User: What is the target, and where does the binder sit on it?

Advisor: It is a BON domain-containing protein from an Armatimonadota bacterium, possibly just one domain of it. The binder, a nanobody, is modelled against a face of beta strands, with a hydrophobic center and charged residues around the rim. All structures and binding outcomes here come from prediction, not from measurement.

User: Here are the sequences, each numbered straight through, with no antibody numbering scheme.

Target: MHKLRDKAITDIVRSRLSEDQDTSGQTIDVTVTEGDLFLVGWCDSTDQKISAVRIAKGAHGVRTVINNIRVRPAPRQSI

Starting nanobody: QVQLQESGGGLVQAGGSLRLSCAASGNPEVMLLMGWYRQAPGKEREFVAAITYDGGPSYADSVKGRFTISRDNAKNTVYLQMNSLKPEDTAVYYCASIILKYWGQGTQVTVSS

In silico complex, binder last:
Amino acid sequence: MHKLRDKAITDIVRSRLSEDQDTSGQTIDVTVTEGDLFLVGWCDSTDQKISAVRIAKGAHGVRTVINNIRVRPAPRQSI
Amino acid sequence: QVQLQESGGGLVQAGGSLRLSCAASGNPEVMLLMGWYRQAPGKEREFVAAITYDGGPSYADSVKGRFTISRDNAKNTVYLQMNSLKPEDTAVYYCASIILKYWGQGTQVTVSS
Repeated sequence: MHKLRDKAITDIVRSRLSEDQDTSGQTIDVTVTEGDLFLVGWCDSTDQKISAVRIAKGAHGVRTVINNIRVRPAPRQSI
Repeated sequence: QVQLQESGGGLVQAGGSLRLSCAASGNPEVMLLMGWYRQAPGKEREFVAAITYDGGPSYADSVKGRFTISRDNAKNTVYLQMNSLKPEDTAVYYCASIILKYWGQGTQVTVSS
């Protein structure tokens, strides 16, 4: 049943994001629907966004990764 | 209770355009991640486009450059502008509240060659 596969994918990807140094401190949510994995939220850099997508694509059973992660605007000048 | 009502489907010749609408109501979170899926006969339902509450769109590769998803938050409505339609786009199109996992009843789009 799609619900069980979607939940398993969700749990695995959430666990991997929480353990990876690039993504563990970021506000990234995962929703899986019919094997399509939606990444939604915020991170501090494009590199962290790339890492989140890579982790999601590595999960078995993912049909598509849809990246809706935003890079957080800096409140200060560019340092 | 969530309600999703699609409209705008129909019959169009290849190369033509259609605009689908989806009006959402009920749960305040329904509009957090809205999207469109489609299902052709004998195929699994497939992702077409999604848009976040703040307007960030995403598209399936097969529709990039031809379809545009947009939203009007004041009307709780999401749109799918479909240009350069192909016979392969023939399907029932479903509006979805993706996080809440609610689906509309679908609207038929038929593209004739």

What holds them together?

Advisor: The binder's Leu33, Phe47 and Ile98 surround the target's Phe38. At the rim, the binder's Glu44, Arg45 and Asp54 form salt bridges with the target's Arg63, Glu34 and Arg70, respectively. This is our first working design, and each mutant is compared with the best one so far.

User: Take binder mutations Leu33 to Ile, Asp54 to Glu and Ile99 to Pro. The originals respectively pack on the target's Phe38, pair with its Arg70 and graze its Thr31. Is predicted binding improved?

Advisor: It appears not; it worsens sharply. No reliable bound arrangement emerges. Proline may distort CDR3, but the three effects cannot be separated.

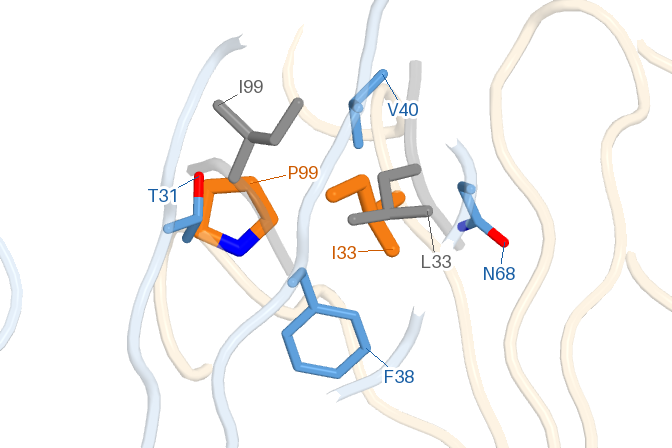
Leu33 to Ile and Ile99 to Pro near the target's Thr31 and Phe38, with old side chains gray, new ones orange and target residues blue. Throughout, dashed lines are the polar contacts of just the one model drawn; the text follows the consensus of the predictions, so the two can differ.

User: Leu33 in CDR1 rests on the target's Phe38. True or false: Leu33 to Phe is predicted to bind less tightly.

Advisor: True. The ring reaches the target's Phe38, Val40 and Asn68, but the binder's Tyr37 stops packing on the target's Asp36. In this setting, the extra bulk may shift the fit.

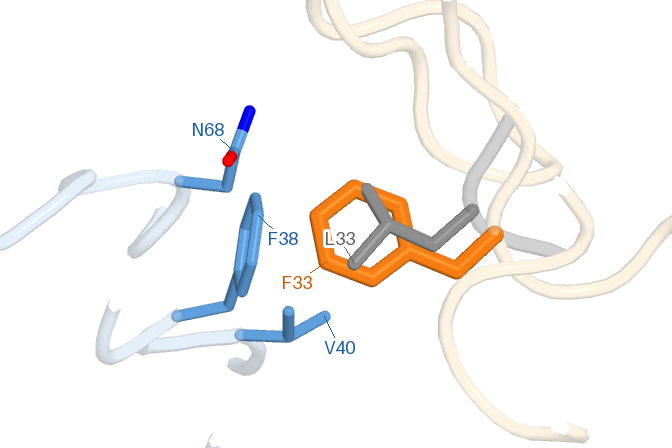
Leu33 to Phe beside the target's Phe38, Val40 and Asn68.

User: Ala50 in CDR2 only brushes the target's Phe38. Does Ala50 to Pro reduce predicted affinity?

Advisor: Yes, greatly, and the complex cannot be modelled with confidence. Proline lacks a backbone NH and may disrupt the strand supporting CDR2.

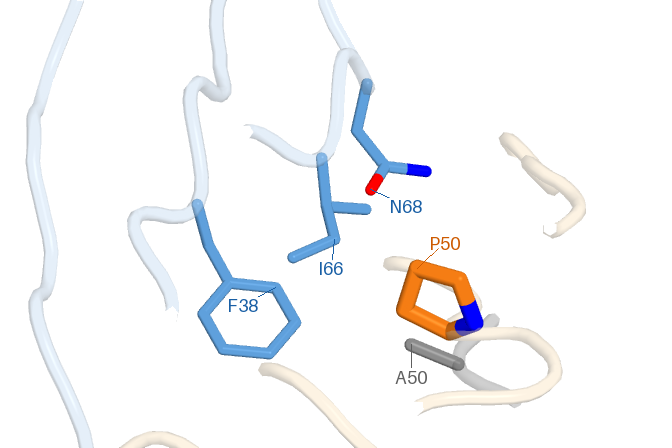
Ala50 to Pro near the target's Phe38, Ile66 and Asn68.

User: Leu33 and CDR3's Ile98 both lie against the target's Phe38. Would Leu33 to Val with Ile98 to Leu strengthen the modelled grip?

Advisor: No, it weakens greatly, leaving no dependable pose. Valine may be too short to cover the target's ring, though neither mutation is isolated.

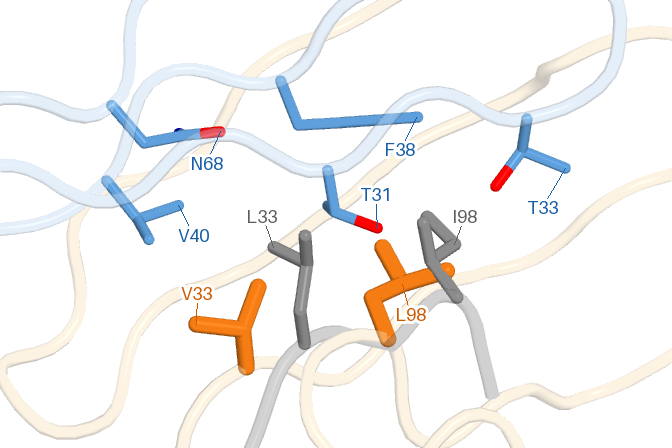
Leu33 to Val and Ile98 to Leu around the target's Thr33, Phe38 and Val40.

User: Ser58 in CDR2 hydrogen-bonds to the target's Asn68. Could Ser58 to Pro weaken the interaction?

Advisor: Yes, it is predicted to. Proline packs on the target's Ile66 but has no hydroxyl, and the lost hydrogen bond probably outweighs that contact.

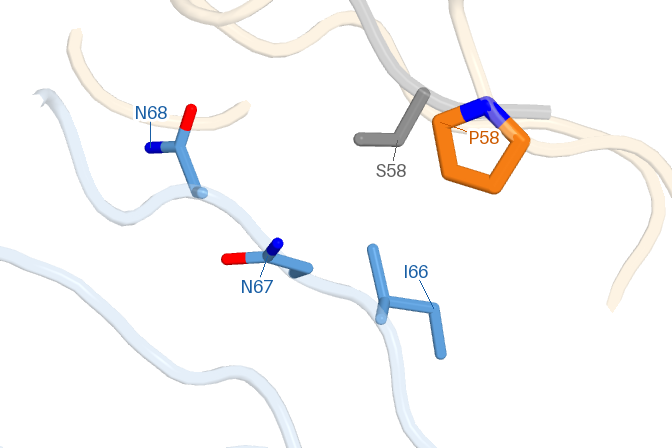
Ser58 to Pro beside the target's Ile66, Asn67 and Asn68.

User: Ser58 bonds to the target's Asn68, and Ile98 touches its Phe38. With Ser58 to Gln and Ile98 to Tyr, would the modelled binder lose grip?

Advisor: Yes, it would loosen greatly, with no convincing placement on the target. Both replacements are larger, so either might crowd the interface.

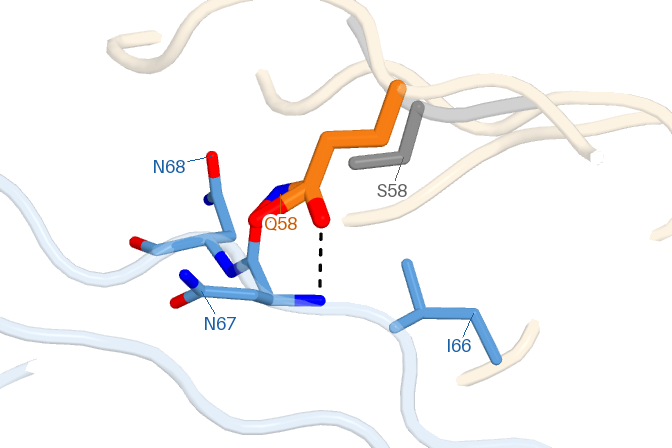
Ser58 to Gln near the target's Ile66, Asn67 and Asn68.

User: Thr52 and Ser58 contact the target's Asn68, while Lys101 hydrogen-bonds to the backbone of its Val32. Is predicted binding improved by Thr52 to Ile, Ser58 to Thr and Lys101 to Glu?

Advisor: It appears not; it worsens. Ile52 meets the target's Val40, and Thr58 keeps the hydrogen bond while touching the target's Ile66. Glu101 has no lasting contact, plausibly because its carboxylate cannot donate a hydrogen bond as lysine does. Any of the three could contribute.

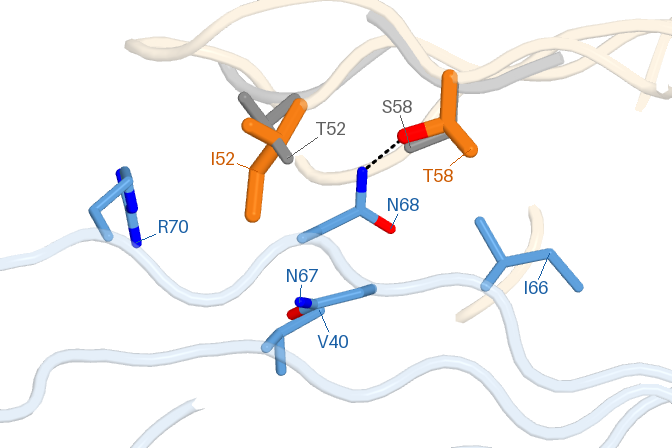
Ser58 to Thr and Thr52 to Ile near the target's Val40, Ile66 and Asn68.

User: The binder's Glu29 makes no steady contact, Gly56 grazes the target's Asn68, and Ile98 packs on its Phe38. True or false: Glu29 to Arg, Gly56 to Ser and Ile98 to Leu together lower predicted affinity.

Advisor: False; they raise it, and this becomes the working design. Ser56 makes a backbone hydrogen bond with the target's Asn68, Leu98 spans its Thr33 and Phe38, and Arg29 still has no steady partner. The binder's Leu33 also gains the target's Val40, and Ala50 its Phe38. Closer seating may explain the gain, but no single mutation can claim it.

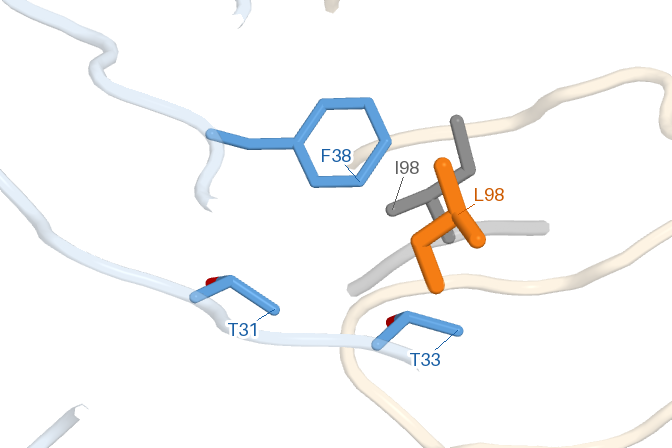
Ile98 to Leu beside the target's Thr31, Thr33 and Phe38.

User: The binder's Arg29 and Val30 have no stable target contacts, whereas Leu98 covers the target's Thr33 and Phe38. Do Arg29 to Glu, Val30 to Ile and Leu98 to Ile reduce predicted affinity?

Advisor: Yes, they do. Glu29 and Ile30 find no partner. Ile98 keeps the target's Phe38 but trades packing on its Thr33 for a backbone hydrogen bond, and the binder's Ile99 slips off the target's Thr31. Looser CDR3 packing is one possible cause.

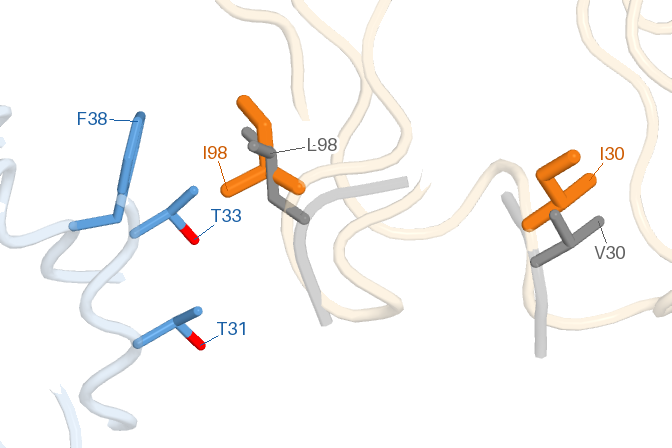
Leu98 to Ile and Val30 to Ile near the target's Thr31, Thr33 and Phe38.

User: In the working design, Ile99 packs on the target's Thr31. Would Ile99 to Thr strengthen the grip?

Advisor: No, predicted binding stays roughly where it was, so Ile99 remains. Threonine hardly reaches the target's Thr31, suggesting that this packing is worth little.

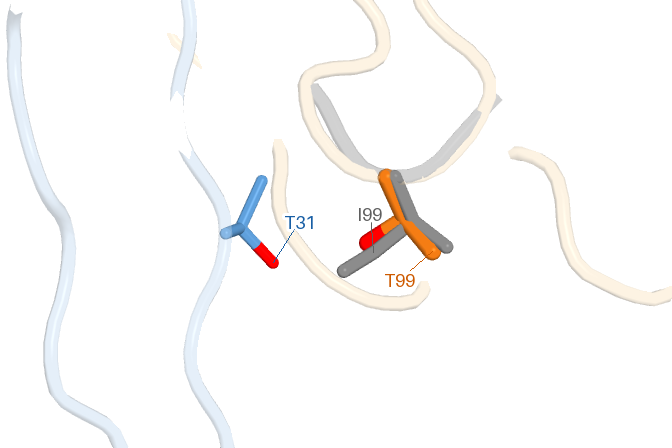
Ile99 to Thr beside the target's Thr31.

User: Leu98 sits on the target's Thr33 and Phe38, and Ile99 on its Thr31. Could Leu98 to Ile with Ile99 to Val weaken the interaction?

Advisor: Unlikely; it is predicted to stay similar, and the working design stands. Ile98 packs only on the target's Phe38, which the binder's Ala50 leaves, and Val99 just skims the target's Thr31. The binder's Trp103 gains the target's Glu34, perhaps compensating. So Ile98 alone may not explain the earlier decline.

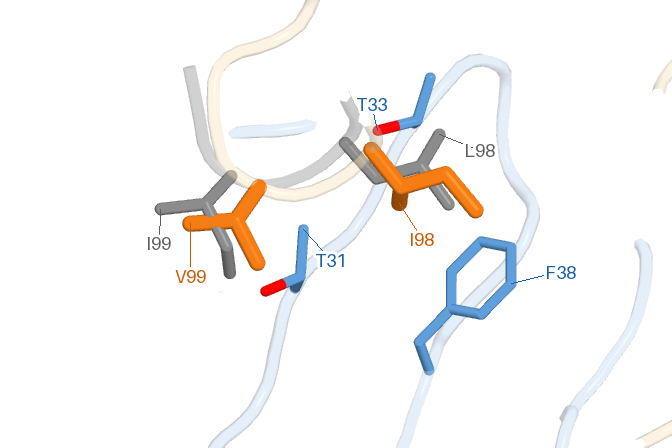
Leu98 to Ile and Ile99 to Val near the target's Thr31, Thr33 and Phe38.

User: Leu33 now touches the target's Phe38 and Val40. With Leu33 to Phe in this background, would the binder lose grip?

Advisor: No, its predicted grip tightens, making this the working design. Phe33 keeps both partners, and the binder's Ser56 and Pro57 backbone gain hydrogen bonds to the target's Asn68, although Ala50 and Thr52 lose packing. The same mutation hurt earlier, so the ring's value apparently depends on its surroundings, perhaps on having Ser56 available to bond.

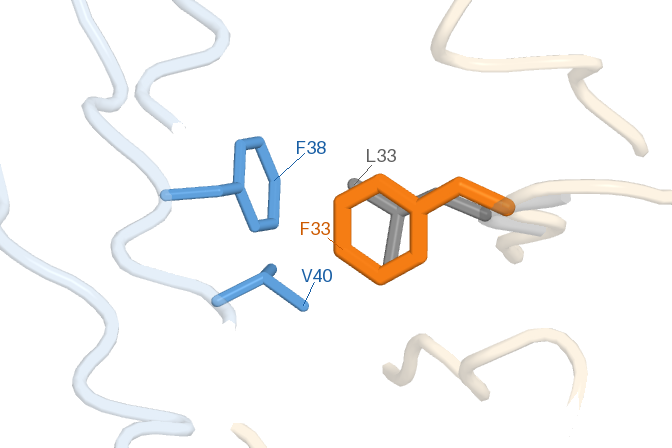
Leu33 to Phe against the target's Phe38 and Val40.

User: Ser56 hydrogen-bonds to the target's Asn68 and leans on its Arg70. Is predicted binding improved by Ser56 to Thr?

Advisor: It appears not; it worsens sharply. Thr56 keeps the backbone bond to the target's Asn68, but its other hydrogen bond switches to the target's Arg70, and the binder's Pro57 loses its bond. The binder's Tyr37 regains packing on the target's Asp36. The added methyl may upset a closely fitted polar network.

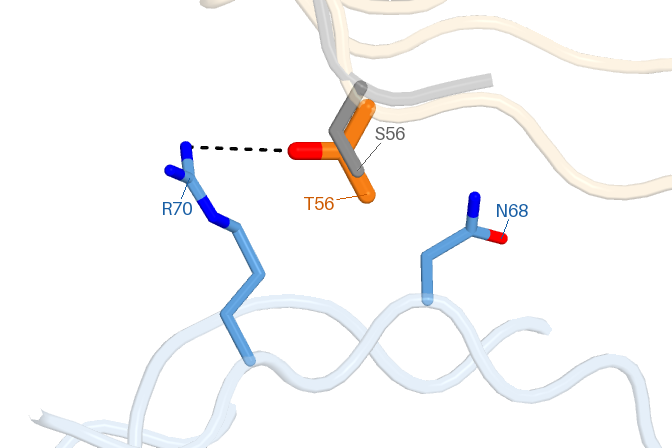
Ser56 to Thr beside the target's Asn68 and Arg70.

User: Ser58 still bonds to the target's Asn68. True or false: Ser58 to Ala is predicted to bind less tightly.

Advisor: True. Alanine only brushes the target's Ile66, Asn67 and Asn68, and the binder's Ser56 and Pro57 each lose a bond to that asparagine too. The hydroxyl seems to steady its neighbors.

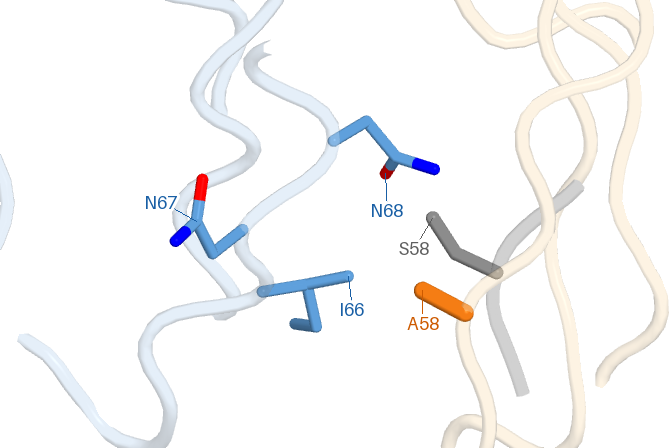
Ser58 to Ala near the target's Ile66, Asn67 and Asn68.

User: Thr52 in CDR2 lightly touches the target's Val40, Asn68 and Arg70. Does Thr52 to Ile reduce predicted affinity?

Advisor: Yes, greatly. Isoleucine packs on the target's Val40, but the same Ser56 and Pro57 bonds disappear. Its bulk probably nudges CDR2 away from the target's Asn68.

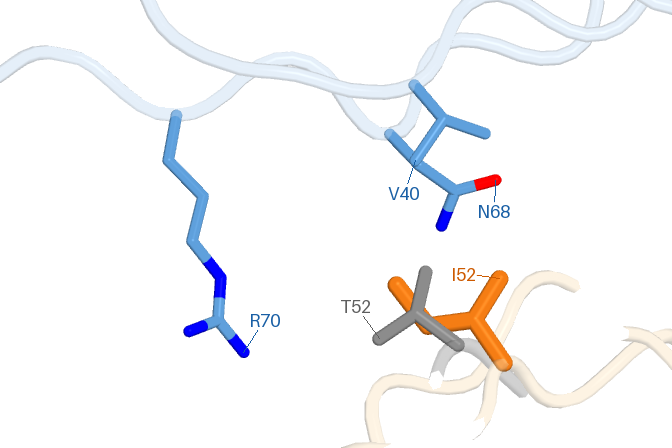
Thr52 to Ile near the target's Val40, Asn68 and Arg70.

User: Tyr53 has no steady target contact, and Ile99 now only grazes the target's Thr31. Would Tyr53 to Trp with Ile99 to Lys strengthen the grip?

Advisor: Yes, predicted binding strengthens, and both enter the working design. Lys99 forms a salt bridge with the target's Asp29, while Trp53 finds no lasting partner. The binder's Tyr37 gains packing on the target's Glu34, and Thr52 on its Val40. The charge pair is the likeliest explanation, though it is not isolated.

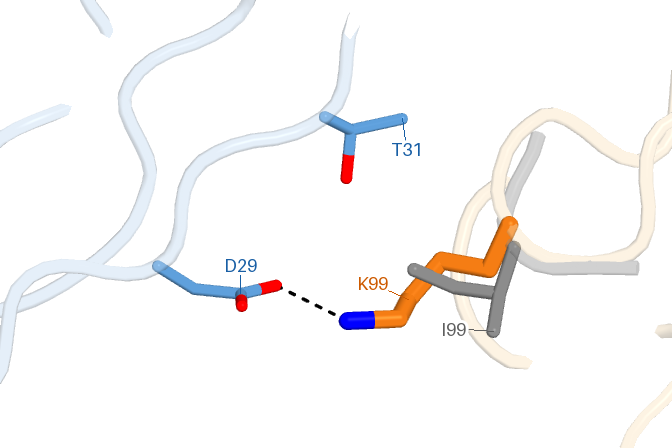
Ile99 to Lys beside the target's Asp29 and Thr31.

User: Leu98 still spans the target's Thr33 and Phe38. Could Leu98 to Val weaken the interaction?

Advisor: Yes, the predictions say so. Valine keeps the target's Phe38 but exchanges packing on its Thr33 for a backbone hydrogen bond, and the binder's Tyr37 leaves the target's Glu34. Valine is probably too short to fill the space.

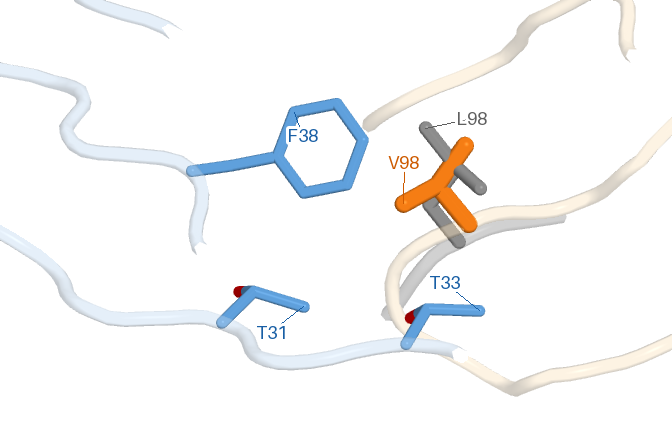
Leu98 to Val near the target's Thr31, Thr33 and Phe38.

User: Ala50 is just within reach of the target's Phe38. With Ala50 to Leu, would the binder lose grip?

Advisor: Yes, its predicted grip loosens. Leu50 packs on that ring and the binder's Phe33 gains the target's Thr31, but Leu98 loses the target's Thr33 and Tyr37 its Glu34. Extra bulk in the center seems to displace neighboring contacts.

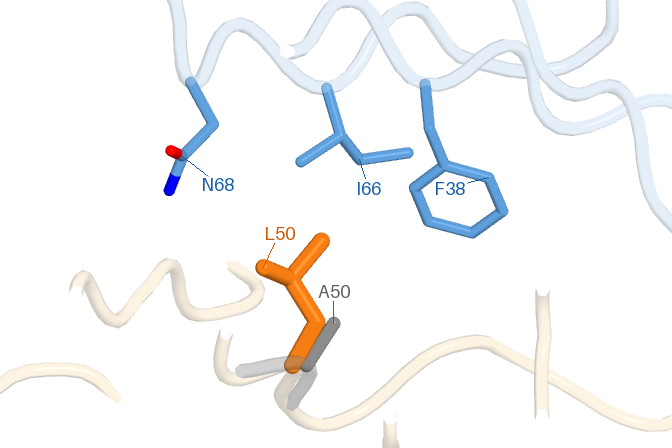
Ala50 to Leu near the target's Phe38, Ile66 and Asn68.

User: The binder's Phe33 covers the target's Phe38 and Val40, and Thr52 also meets that valine. Is predicted binding improved by Phe33 to Pro with Thr52 to Ala?

Advisor: It appears not; it worsens sharply, and no trustworthy complex emerges. Both mutations remove packing and proline may bend the backbone, so the cause is unresolved.

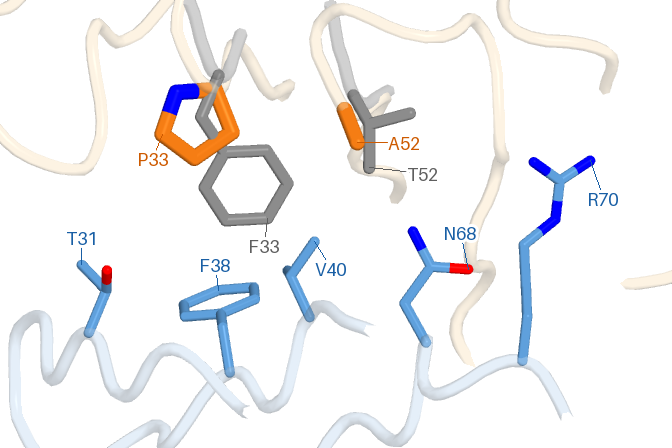
Phe33 to Pro and Thr52 to Ala near the target's Phe38, Val40 and Asn68.

User: Which design is best overall?

Advisor: The working design, carrying Glu29 to Arg, Leu33 to Phe, Tyr53 to Trp, Gly56 to Ser, Ile98 to Leu and Ile99 to Lys. It is predicted to bind far better than the start, with a confidently modelled interface.

Its sequence is: QVQLQESGGGLVQAGGSLRLSCAASGNPRVMLFMGWYRQAPGKEREFVAAITWDGSPSYADSVKGRFTISRDNAKNTVYLQMNSLKPEDTAVYYCASLKLKYWGQGTQVTVSS

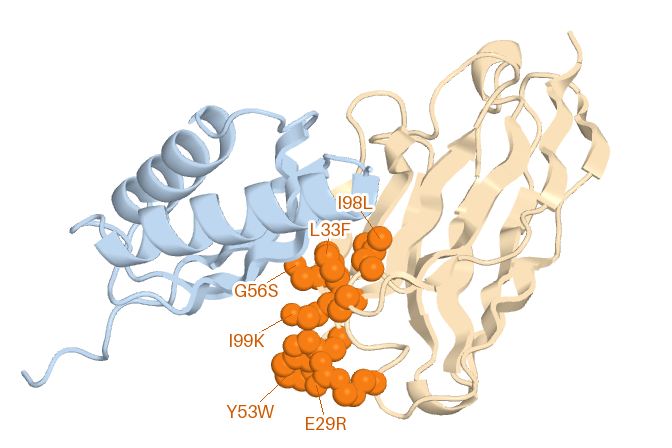
The final complex, with the target pale blue, the binder pale orange and side chains that differ from the start as orange spheres.

User: What does this target want from a binder?

Advisor: The predictions favor fitted hydrophobic cover for the target's Phe38 and Val40. The binder supplies it through Phe47, Leu98 and Phe33, whose ring helps only in the later background. The binder's Tyr37 and Trp103 extend the contact over the target's Thr33 and Glu34.

Around the target's Asn68, they favor small polar side chains: the binder's Ser56 and Ser58, with Thr52 alongside. At the rim they favor complementary charges, with the binder's Glu44 and Asp54 facing target arginines, and its Arg45 and Lys99 facing target acids. The binder's Lys101 adds a hydrogen bond to the target's backbone. Most of these rim contacts are never varied alone, so their individual worth is uncertain.

The predictions disfavor extra bulk at binder positions 50, 52 and 56, valine at 98, loss of the hydroxyl at 58, and proline in every mutant that introduces it. A new contact often fails to help when it disturbs those already in place.